User: The target is the anti-sigma factor antagonist BtrV, from Planctomycetia.

Target sequence: MPVIPSRFEYLTVKVVDGVAVIGFLESASMIEGDRVDKLAKELFDLIDEKKFTKILLNLYNTGYMSSAMLAQLIRLNRKMQSVRGKVRLCALRPPIVDAFKVSQFDKLFEIFPDEPSALKKF

Starting minibinder: MSEKAKKLYSKAERAFEKYGPEKYLDFFADRIDKAKEAGKEINPGDMTKEDRKLMYKLQRQALKDLGKEYGDEDLGDFDENDDEDDN

This is the structural model for those sequences.
């Protein structure tokens, strides 16, 4: 059995009813620059290692998200499609919701107000 | 919403219907990466007027890339004024 990293620099992970619920340890104002690439690497490595097919990103702690992170979310969606998996988002703060609408990311993701609603019938 | 934004979203809607949103968004992600390599990064949740202008420009470029890939020239048919004005 492969050893799972005991901690991440940027992520929290818990499993709820077969769903990997992923949170972020830093505020959204910290998801920019080189941190985007490192966070994305942690996320993709985790998914590849654990072979998750149901992902919920809980963005409660994310106040701002750089455009580079939006690009990585697009790539996450493509990675999950390649394994016939699914990504849901929840707890987006209003400025992030607006940014998703301006960039039309809402066409790509199922977005829920909170974690319980996002977990229903996942 | 400006007339330029309406033109963008109208073209994007047609592209989504014909090709699906995923193809367009792949090109959009590539354009975001290129902008970051050029030292331009947007915080979409707190966009300045210049940030919004850049965000729309990257989306127009993505539609142009998509149109070029599939031979659909109408998708990328924006004039230069579209990139310079944003209401």
């Amino acid at each position: 059995m492969p050893v799972i990293p005991s901690r991440f620099e940027y992520l929290t992970v818990k499993v709820v009813d077969g769903v990997a619920v992923i949170g972020f340890l830093e505020s959204a104002s910290m998801i920019e620059g080189d941190r985007v690439d490192k966070l994305a690497k942690e996320l993709f490595d985790l998914i590849d290692e654990k072979k998750f097919t149901k992902i919920l990103l809980n963005l409660y702690n994310t106040g701002y998200m750089s455009s580079a992170m939006l690009a990585q979310l697009i790539r996450l969606n493509r990675k999950m499609q390649s394994v016939r998996g699914k990504v849901r988002l929840c707890a987006l703060r209003p400025p992030i919701v607006d940014a998703f609408k301006v960039s039309q990311f809402d066409k790509l993701f199922e977005i829920f107000p909170d974690e319980p609603s996002a977990l229903k019938k996942f | 919403m400006s007339e330029k934004a309406k033109k963008l979203y109208s073209k994007a809607e047609r592209a989504f219907e014909k090709y699906g949103p995923e193809k367009y968004l792949d090109f959009f992600a590539d354009r975001i990466d290129k902008a970051k390599e050029a030292g331009k990064e947007i915080n979409p949740g707190d966009m300045t007027k210049e940030d919004r202008k850049l965000m729309y420009k990257l989306q127009r470029q993505a539609l142009k890339d998509l149109g070029k890939e599939y031979g659909d020239e109408d998708l990328g048919d924006f004039d230069e004024n579209d990139d310079e004005d944003d209401n």

Reply: All structures and binding effects here are computed rather than measured.

User: How does glutamate in place of the binder's Phe16 rate for binding?

Reply: Harmful, the predictions say. Phe16 lies against the target's Gln104 and Lys107, and a smaller, charged side chain probably replaces that ring poorly. The variant has no reliable pose to check. The starting design remains the reference, the best so far and the basis for the next step.

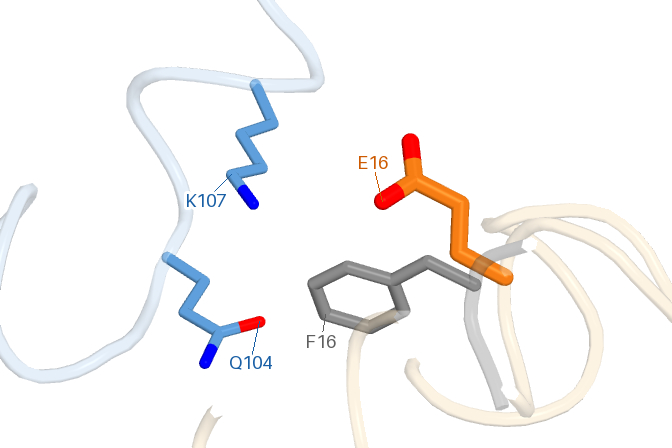
Glutamate (orange) in place of Phe16 (gray), with target residues Gln104 and Lys107 (blue). Each close-up shows one of several predicted models, with close polar atoms joined by dashes; some don't hold up in repeat predictions, and the text doesn't count them.

User: Could tyrosines in place of Ala29 and Asp33 give a tighter hold?

Reply: No, the predicted hold is far looser. In helix 2, Ala29 meets the target's Ala71 and Ile74, while Asp33 forms a salt bridge with its Arg75. Crowding or the lost charge could be responsible, but the variant's placement is uncertain and this step cannot separate them.

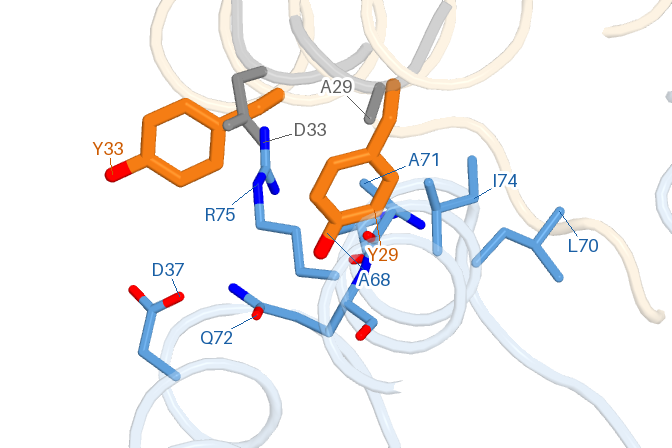
Tyrosines in place of Ala29 and Asp33, laid onto the reference pose near target Ala71, Ile74 and Arg75.

User: Is alanine in place of Asp26 likely to gain or lose affinity?

Reply: It is expected to lose affinity. Asp26 rests against the target's Arg78 and pairs with its charge. Alanine is neutral and probably too short to keep the packing, though no dependable pose confirms this.

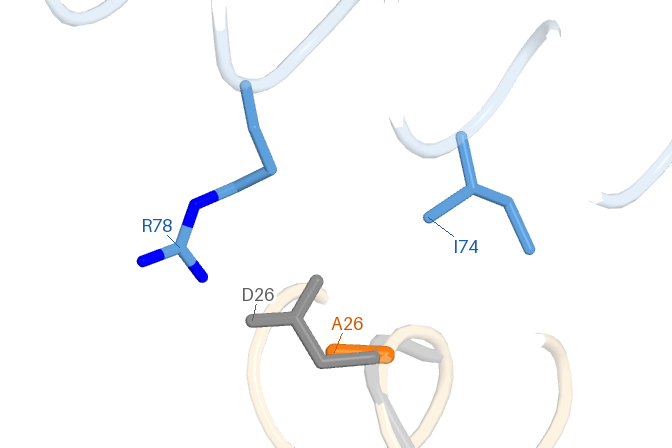
Alanine in place of Asp26, laid onto the reference pose beside target Ile74 and Arg78.

User: Is tryptophan in place of Glu22, with serine in place of Glu41, a gain-of-affinity change?

Reply: No, it reduces predicted affinity. Glu22 hydrogen-bonds to the target's Gln81, and Glu41 to its Ser66. Losing either bond could matter, but the new contacts cannot be modelled confidently.

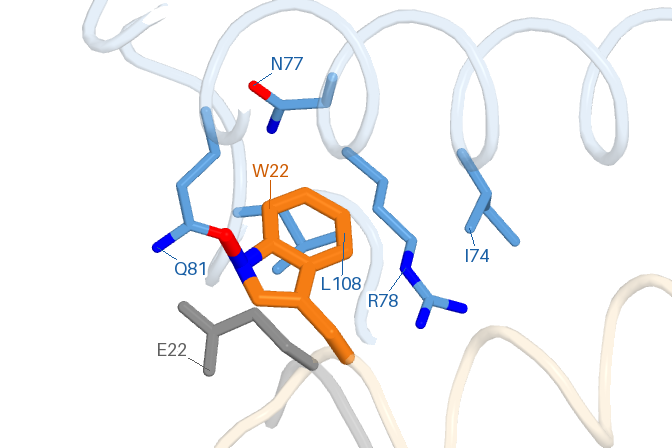
Tryptophan in place of Glu22, near target Arg78 and Gln81.

User: Rate tyrosine in place of Ala29 on its own.

Reply: Very harmful in the prediction, even with Asp33 intact. There is no trustworthy pose, but the space against the target's Ala71 and Ile74 seems to fit a methyl group and exclude a large ring.

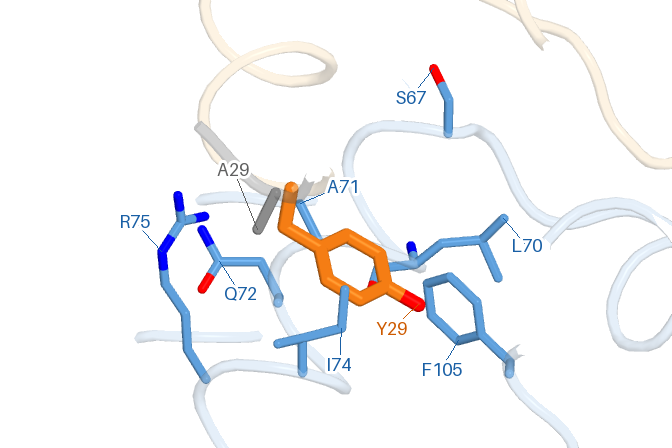
Tyrosine in place of Ala29, laid onto the reference pose by target Ala71 and Ile74.

User: Could asparagine in place of Ile32 tighten the hold?

Reply: No, a much looser hold is expected. Ile32, on helix 2, covers the target's Ser67 and Ala71. Burying a polar amide there is plausibly costly, although the variant's arrangement is unresolved.

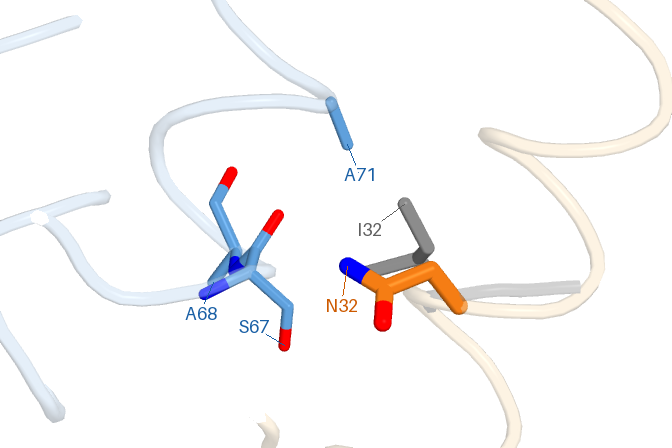
Asparagine in place of Ile32, laid onto the reference pose by target Ser67 and Ala71.

User: Assess leucine in place of Ile32: gain or loss?

Reply: Likely neither; predicted affinity holds. Leucine keeps contact with the target's Ala71 and trades Ser67 for Leu70, suggesting that a similarly sized aliphatic group suffices. The reference keeps isoleucine.

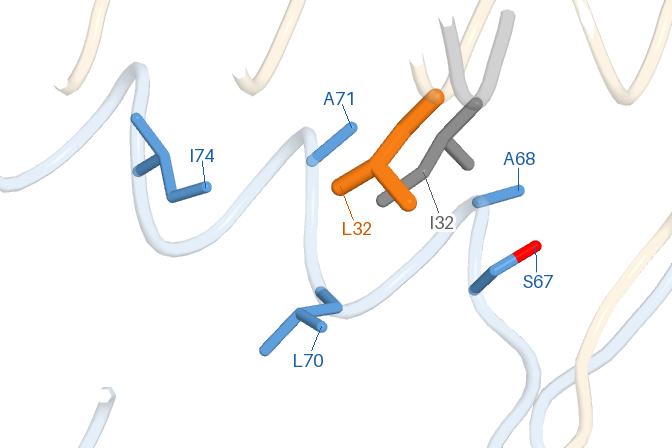
Leucine in place of Ile32, with target Ser67, Leu70 and Ala71.

User: Do isoleucine in place of Pro44 and histidine in place of Met55 raise affinity?

Reply: Yes, computed affinity improves greatly, and this becomes the reference. In the binder's loop, Pro44 touches the target's Met65, Ser66 and Leu70. Isoleucine touches Met65, Ser67 and Leu70 and adds a backbone-to-backbone hydrogen bond with Met65, plausibly through the NH that proline lacks. In helix 3, Met55 contacts the target's Ser103; histidine also hydrogen-bonds to it and reaches Val102.

Elsewhere, binder Pro21 and Ala29 gain contacts with target Lys107 and Arg75, while binder Glu41 and Gln59 lose hydrogen bonds to target Ser66 and Gln104. Neither mutation can take sole credit.

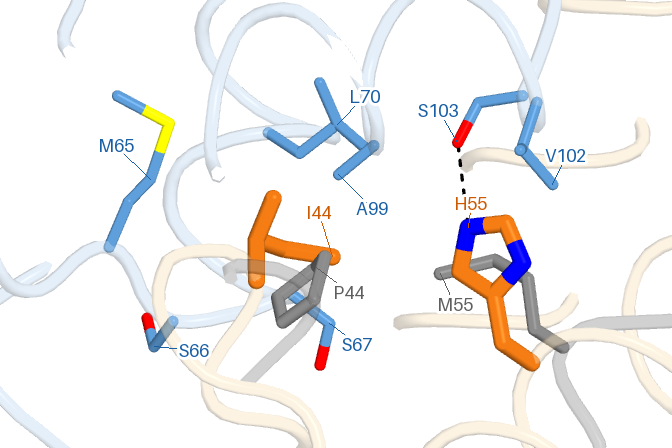
Isoleucine in place of Pro44 and histidine in place of Met55, with target Met65, Leu70, Val102 and Ser103.

User: Rate aspartate in place of Glu41 together with leucine in place of His55.

Reply: Neutral, most likely, so the reference stands. Here Glu41 bonds to the target's Gly33 backbone but sits near the like charge of its Glu32; aspartate bonds to its Ser67 instead. Leucine loses histidine's hydrogen bond and only grazes the target, while binder Arg52 gains a salt bridge with target Asp98. These modelled changes may cancel.

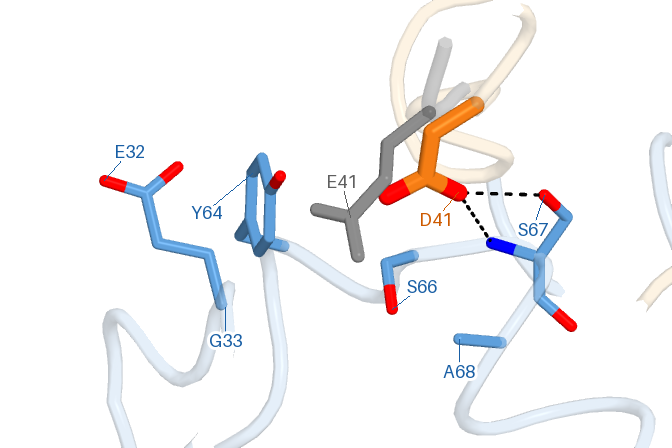
Aspartate in place of Glu41, near target Glu32, Gly33 and Ser67.

User: Could aspartate in place of Phe28, plus tyrosine in place of Asn43, give a tighter hold?

Reply: No, the computed hold is far looser, with no reliable pose. Phe28 only brushes the target's Leu70, Ile74 and Ser103, but a charge beside that largely nonpolar patch could be costly. Tyrosine might also fit poorly where Asn43 meets the target's Tyr64.

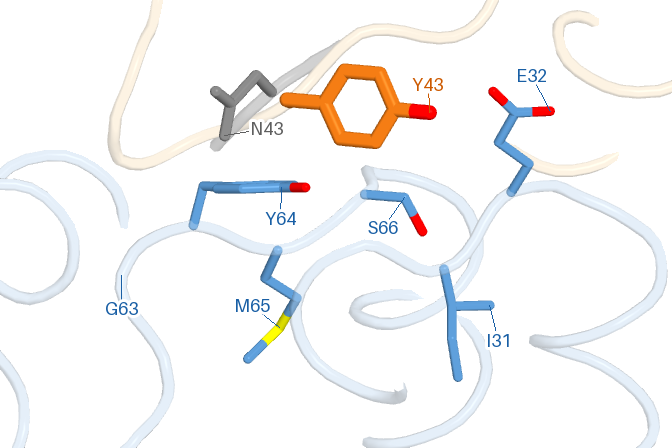
Tyrosine in place of Asn43, near target Tyr64 and Met65.

User: Would phenylalanine in place of Leu25 gain or lose affinity?

Reply: It is predicted to gain, and joins the reference. Leu25, on helix 2, contacts the target's Ile74 and Leu108. Phenylalanine keeps both and adds Gln104 and Phe105, so the larger ring appears to fill this hydrophobic patch better.

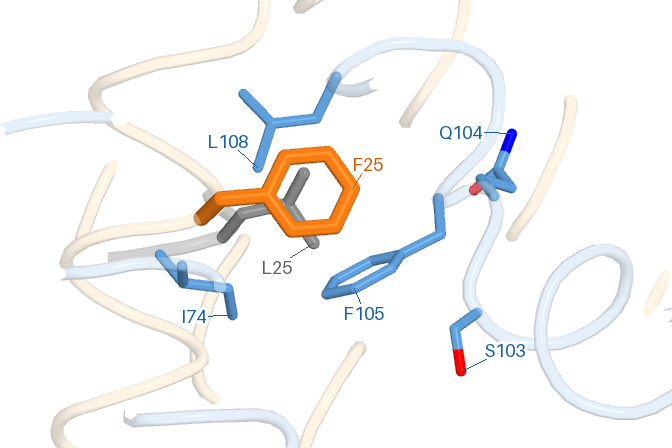
Phenylalanine in place of Leu25, among target Ile74, Gln104, Phe105 and Leu108.

User: Is leucine in place of Ile44 a gain-of-affinity mutation?

Reply: No, modelled affinity is about unchanged, and Ile44 stays. Leucine preserves the backbone bond to the target's Met65 and the packing against Met65 and Leu70, exchanging Ser67 for Ser66 and Ala99. Either branched hydrocarbon seems to serve.

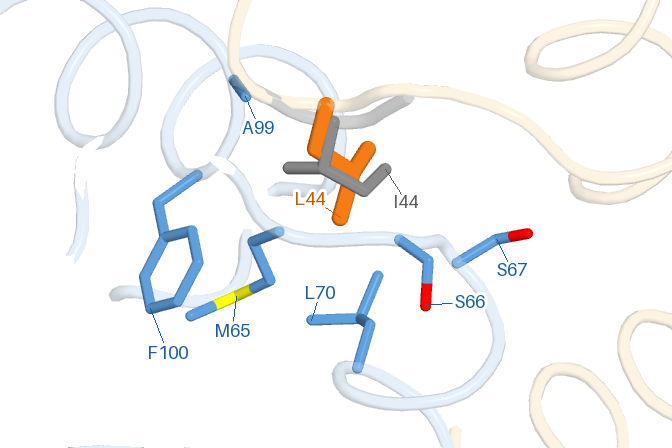
Leucine in place of Ile44, with target Met65, Leu70 and Ala99.

User: How does leucine in place of Asp26 rate?

Reply: Neutral by prediction, so Asp26 stays. Leucine gives up the salt bridge but still lies against the target's Arg78. Since alanine fares worse here, enough side chain to pack against that arginine may matter more than charge.

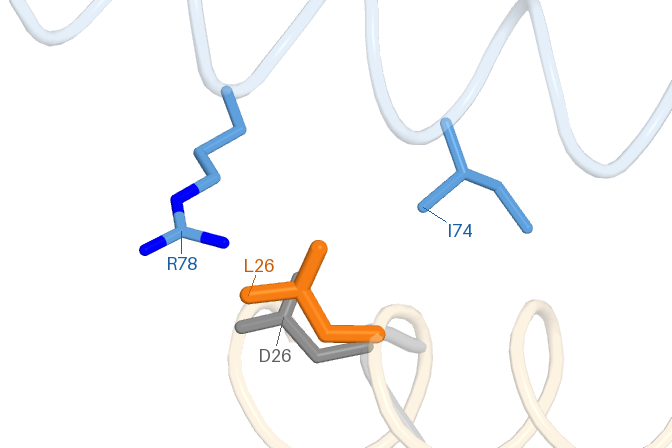
Leucine in place of Asp26, beside target Ile74 and Arg78.

User: Could tyrosine in place of Ile32 and leucine in place of Gln59 tighten the hold?

Reply: No, it is predicted to loosen greatly. Tyrosine leaves the target's Ala71 for Leu70 and Phe105. Leucine touches the target's Val102 and Ser103 but loses glutamine's hydrogen bond to the Val102 backbone, and binder Tyr9 loses its bond there too. Excess bulk, lost bonds or both could explain it.

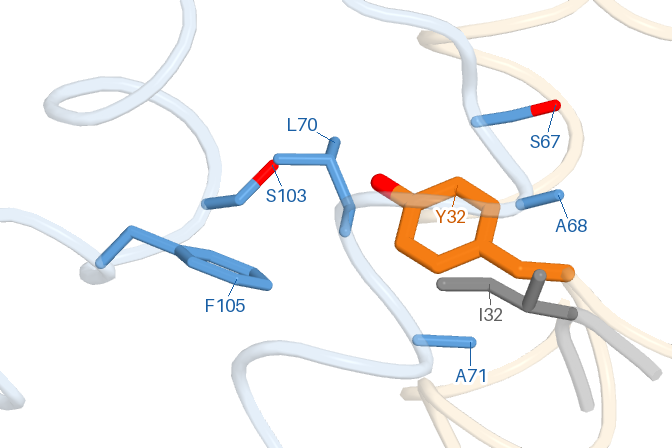
Tyrosine in place of Ile32, with target Ser67, Leu70, Ala71 and Phe105.

User: Assess tryptophan in place of Glu41 combined with threonine in place of Ile44.

Reply: A large loss of affinity is expected. Glu41 now sits against the target's Ser66, whereas tryptophan meets its Glu32 and Gly33. Threonine keeps the backbone bond to target Met65 but loses the packing against Met65 and Leu70, and binder His55 loses packing too. Reduced nonpolar contact is a plausible cause, though neither mutation is isolated.

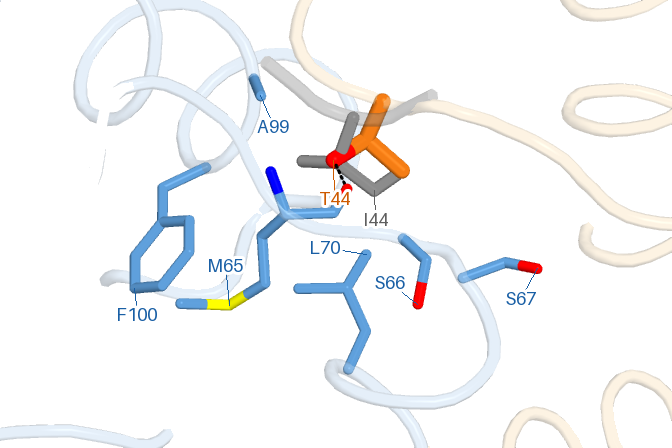
Threonine in place of Ile44, with target Met65, Ser67 and Leu70.

User: Does serine in place of Ile42 improve affinity?

Reply: No, it sharply reduces predicted affinity. Both residues bond backbone to backbone with the target's Ser67, so the local contacts do not explain the drop. Farther away, binder Tyr9 loses target Val102 and Gln104, and binder Glu22 loses target Arg78. Isoleucine may help shape the loop and seat the binder.

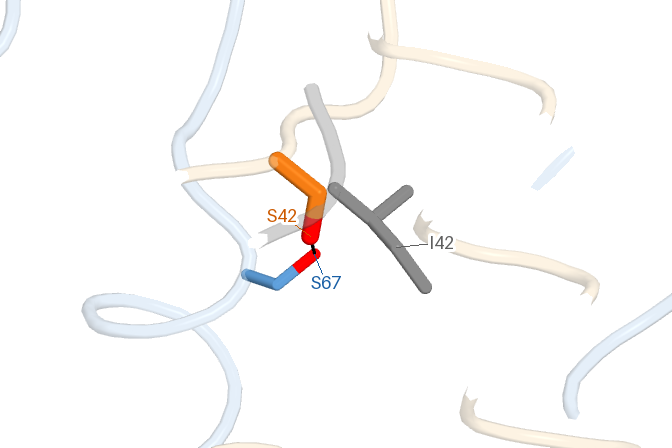
Serine in place of Ile42, beside target Ser67.

User: Rate lysine in place of Phe16 with glutamate in place of Asp26.

Reply: Very harmful, according to the predictions. Glutamate retains the packing and salt bridge with the target's Arg78. Lysine replaces the ring's packing against target Gln104 and Lys107 with a hydrogen bond to Gln104. That suggests the missing ring matters, as in the first step, but glutamate may contribute.

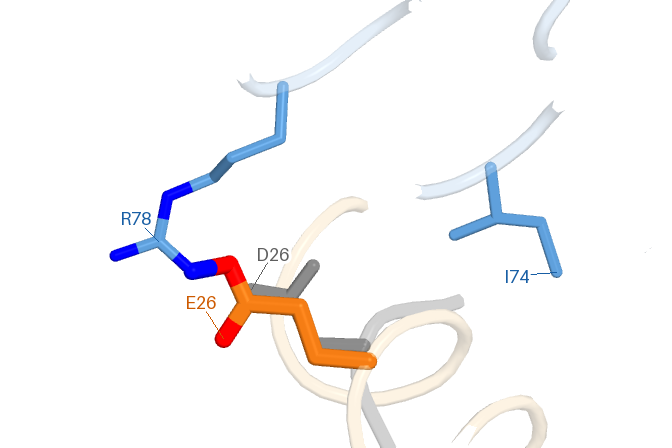
Glutamate in place of Asp26, beside target Ile74 and Arg78.

User: Which design is best overall?

Reply: The one with phenylalanine in place of Leu25, isoleucine in place of Pro44 and histidine in place of Met55. Its predicted binding is far better than the start's, and its interface is modelled confidently.

Final sequence: MSEKAKKLYSKAERAFEKYGPEKYFDFFADRIDKAKEAGKEINIGDMTKEDRKLHYKLQRQALKDLGKEYGDEDLGDFDENDDEDDN

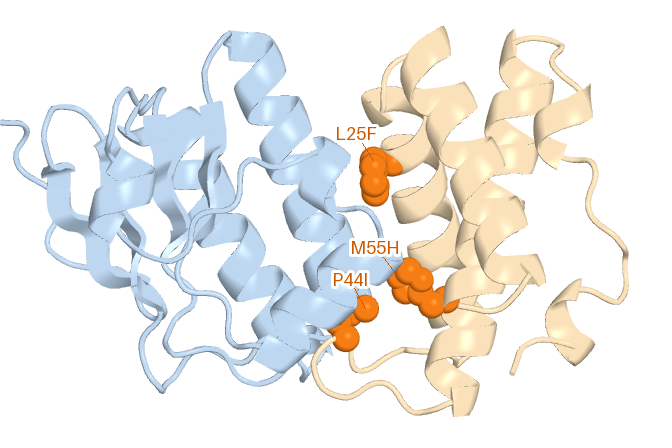
The final complex, with the target pale blue, the binder pale orange and side chains that differ from the start as orange spheres.

User: What does this target want from a binder?

Reply: The predictions favor a nonpolar face on helix 2 against the target's Ala71, Ile74 and Leu108: phenylalanine at binder position 25, a small residue at 29, and isoleucine or leucine at 32. Alongside, binder Asp30 and Asp33 pair with target Arg75, and either aspartate or leucine at 26 covers target Arg78.

In the loop, they favor isoleucine at 42 and isoleucine or leucine at 44, with backbones bonded to the target's Ser67 and Met65. Around the target's Val102 to Lys107, the best design uses Phe16 for packing and Tyr9, His55 and Gln59 for hydrogen bonds, though those three are never changed alone.

They argue against glutamate at 16, alanine at 26, tyrosine at 29, asparagine at 32 and serine at 42. Evidence against aspartate at 28, tyrosine at 32 and proline or threonine at 44 is less certain, because it comes from paired mutations.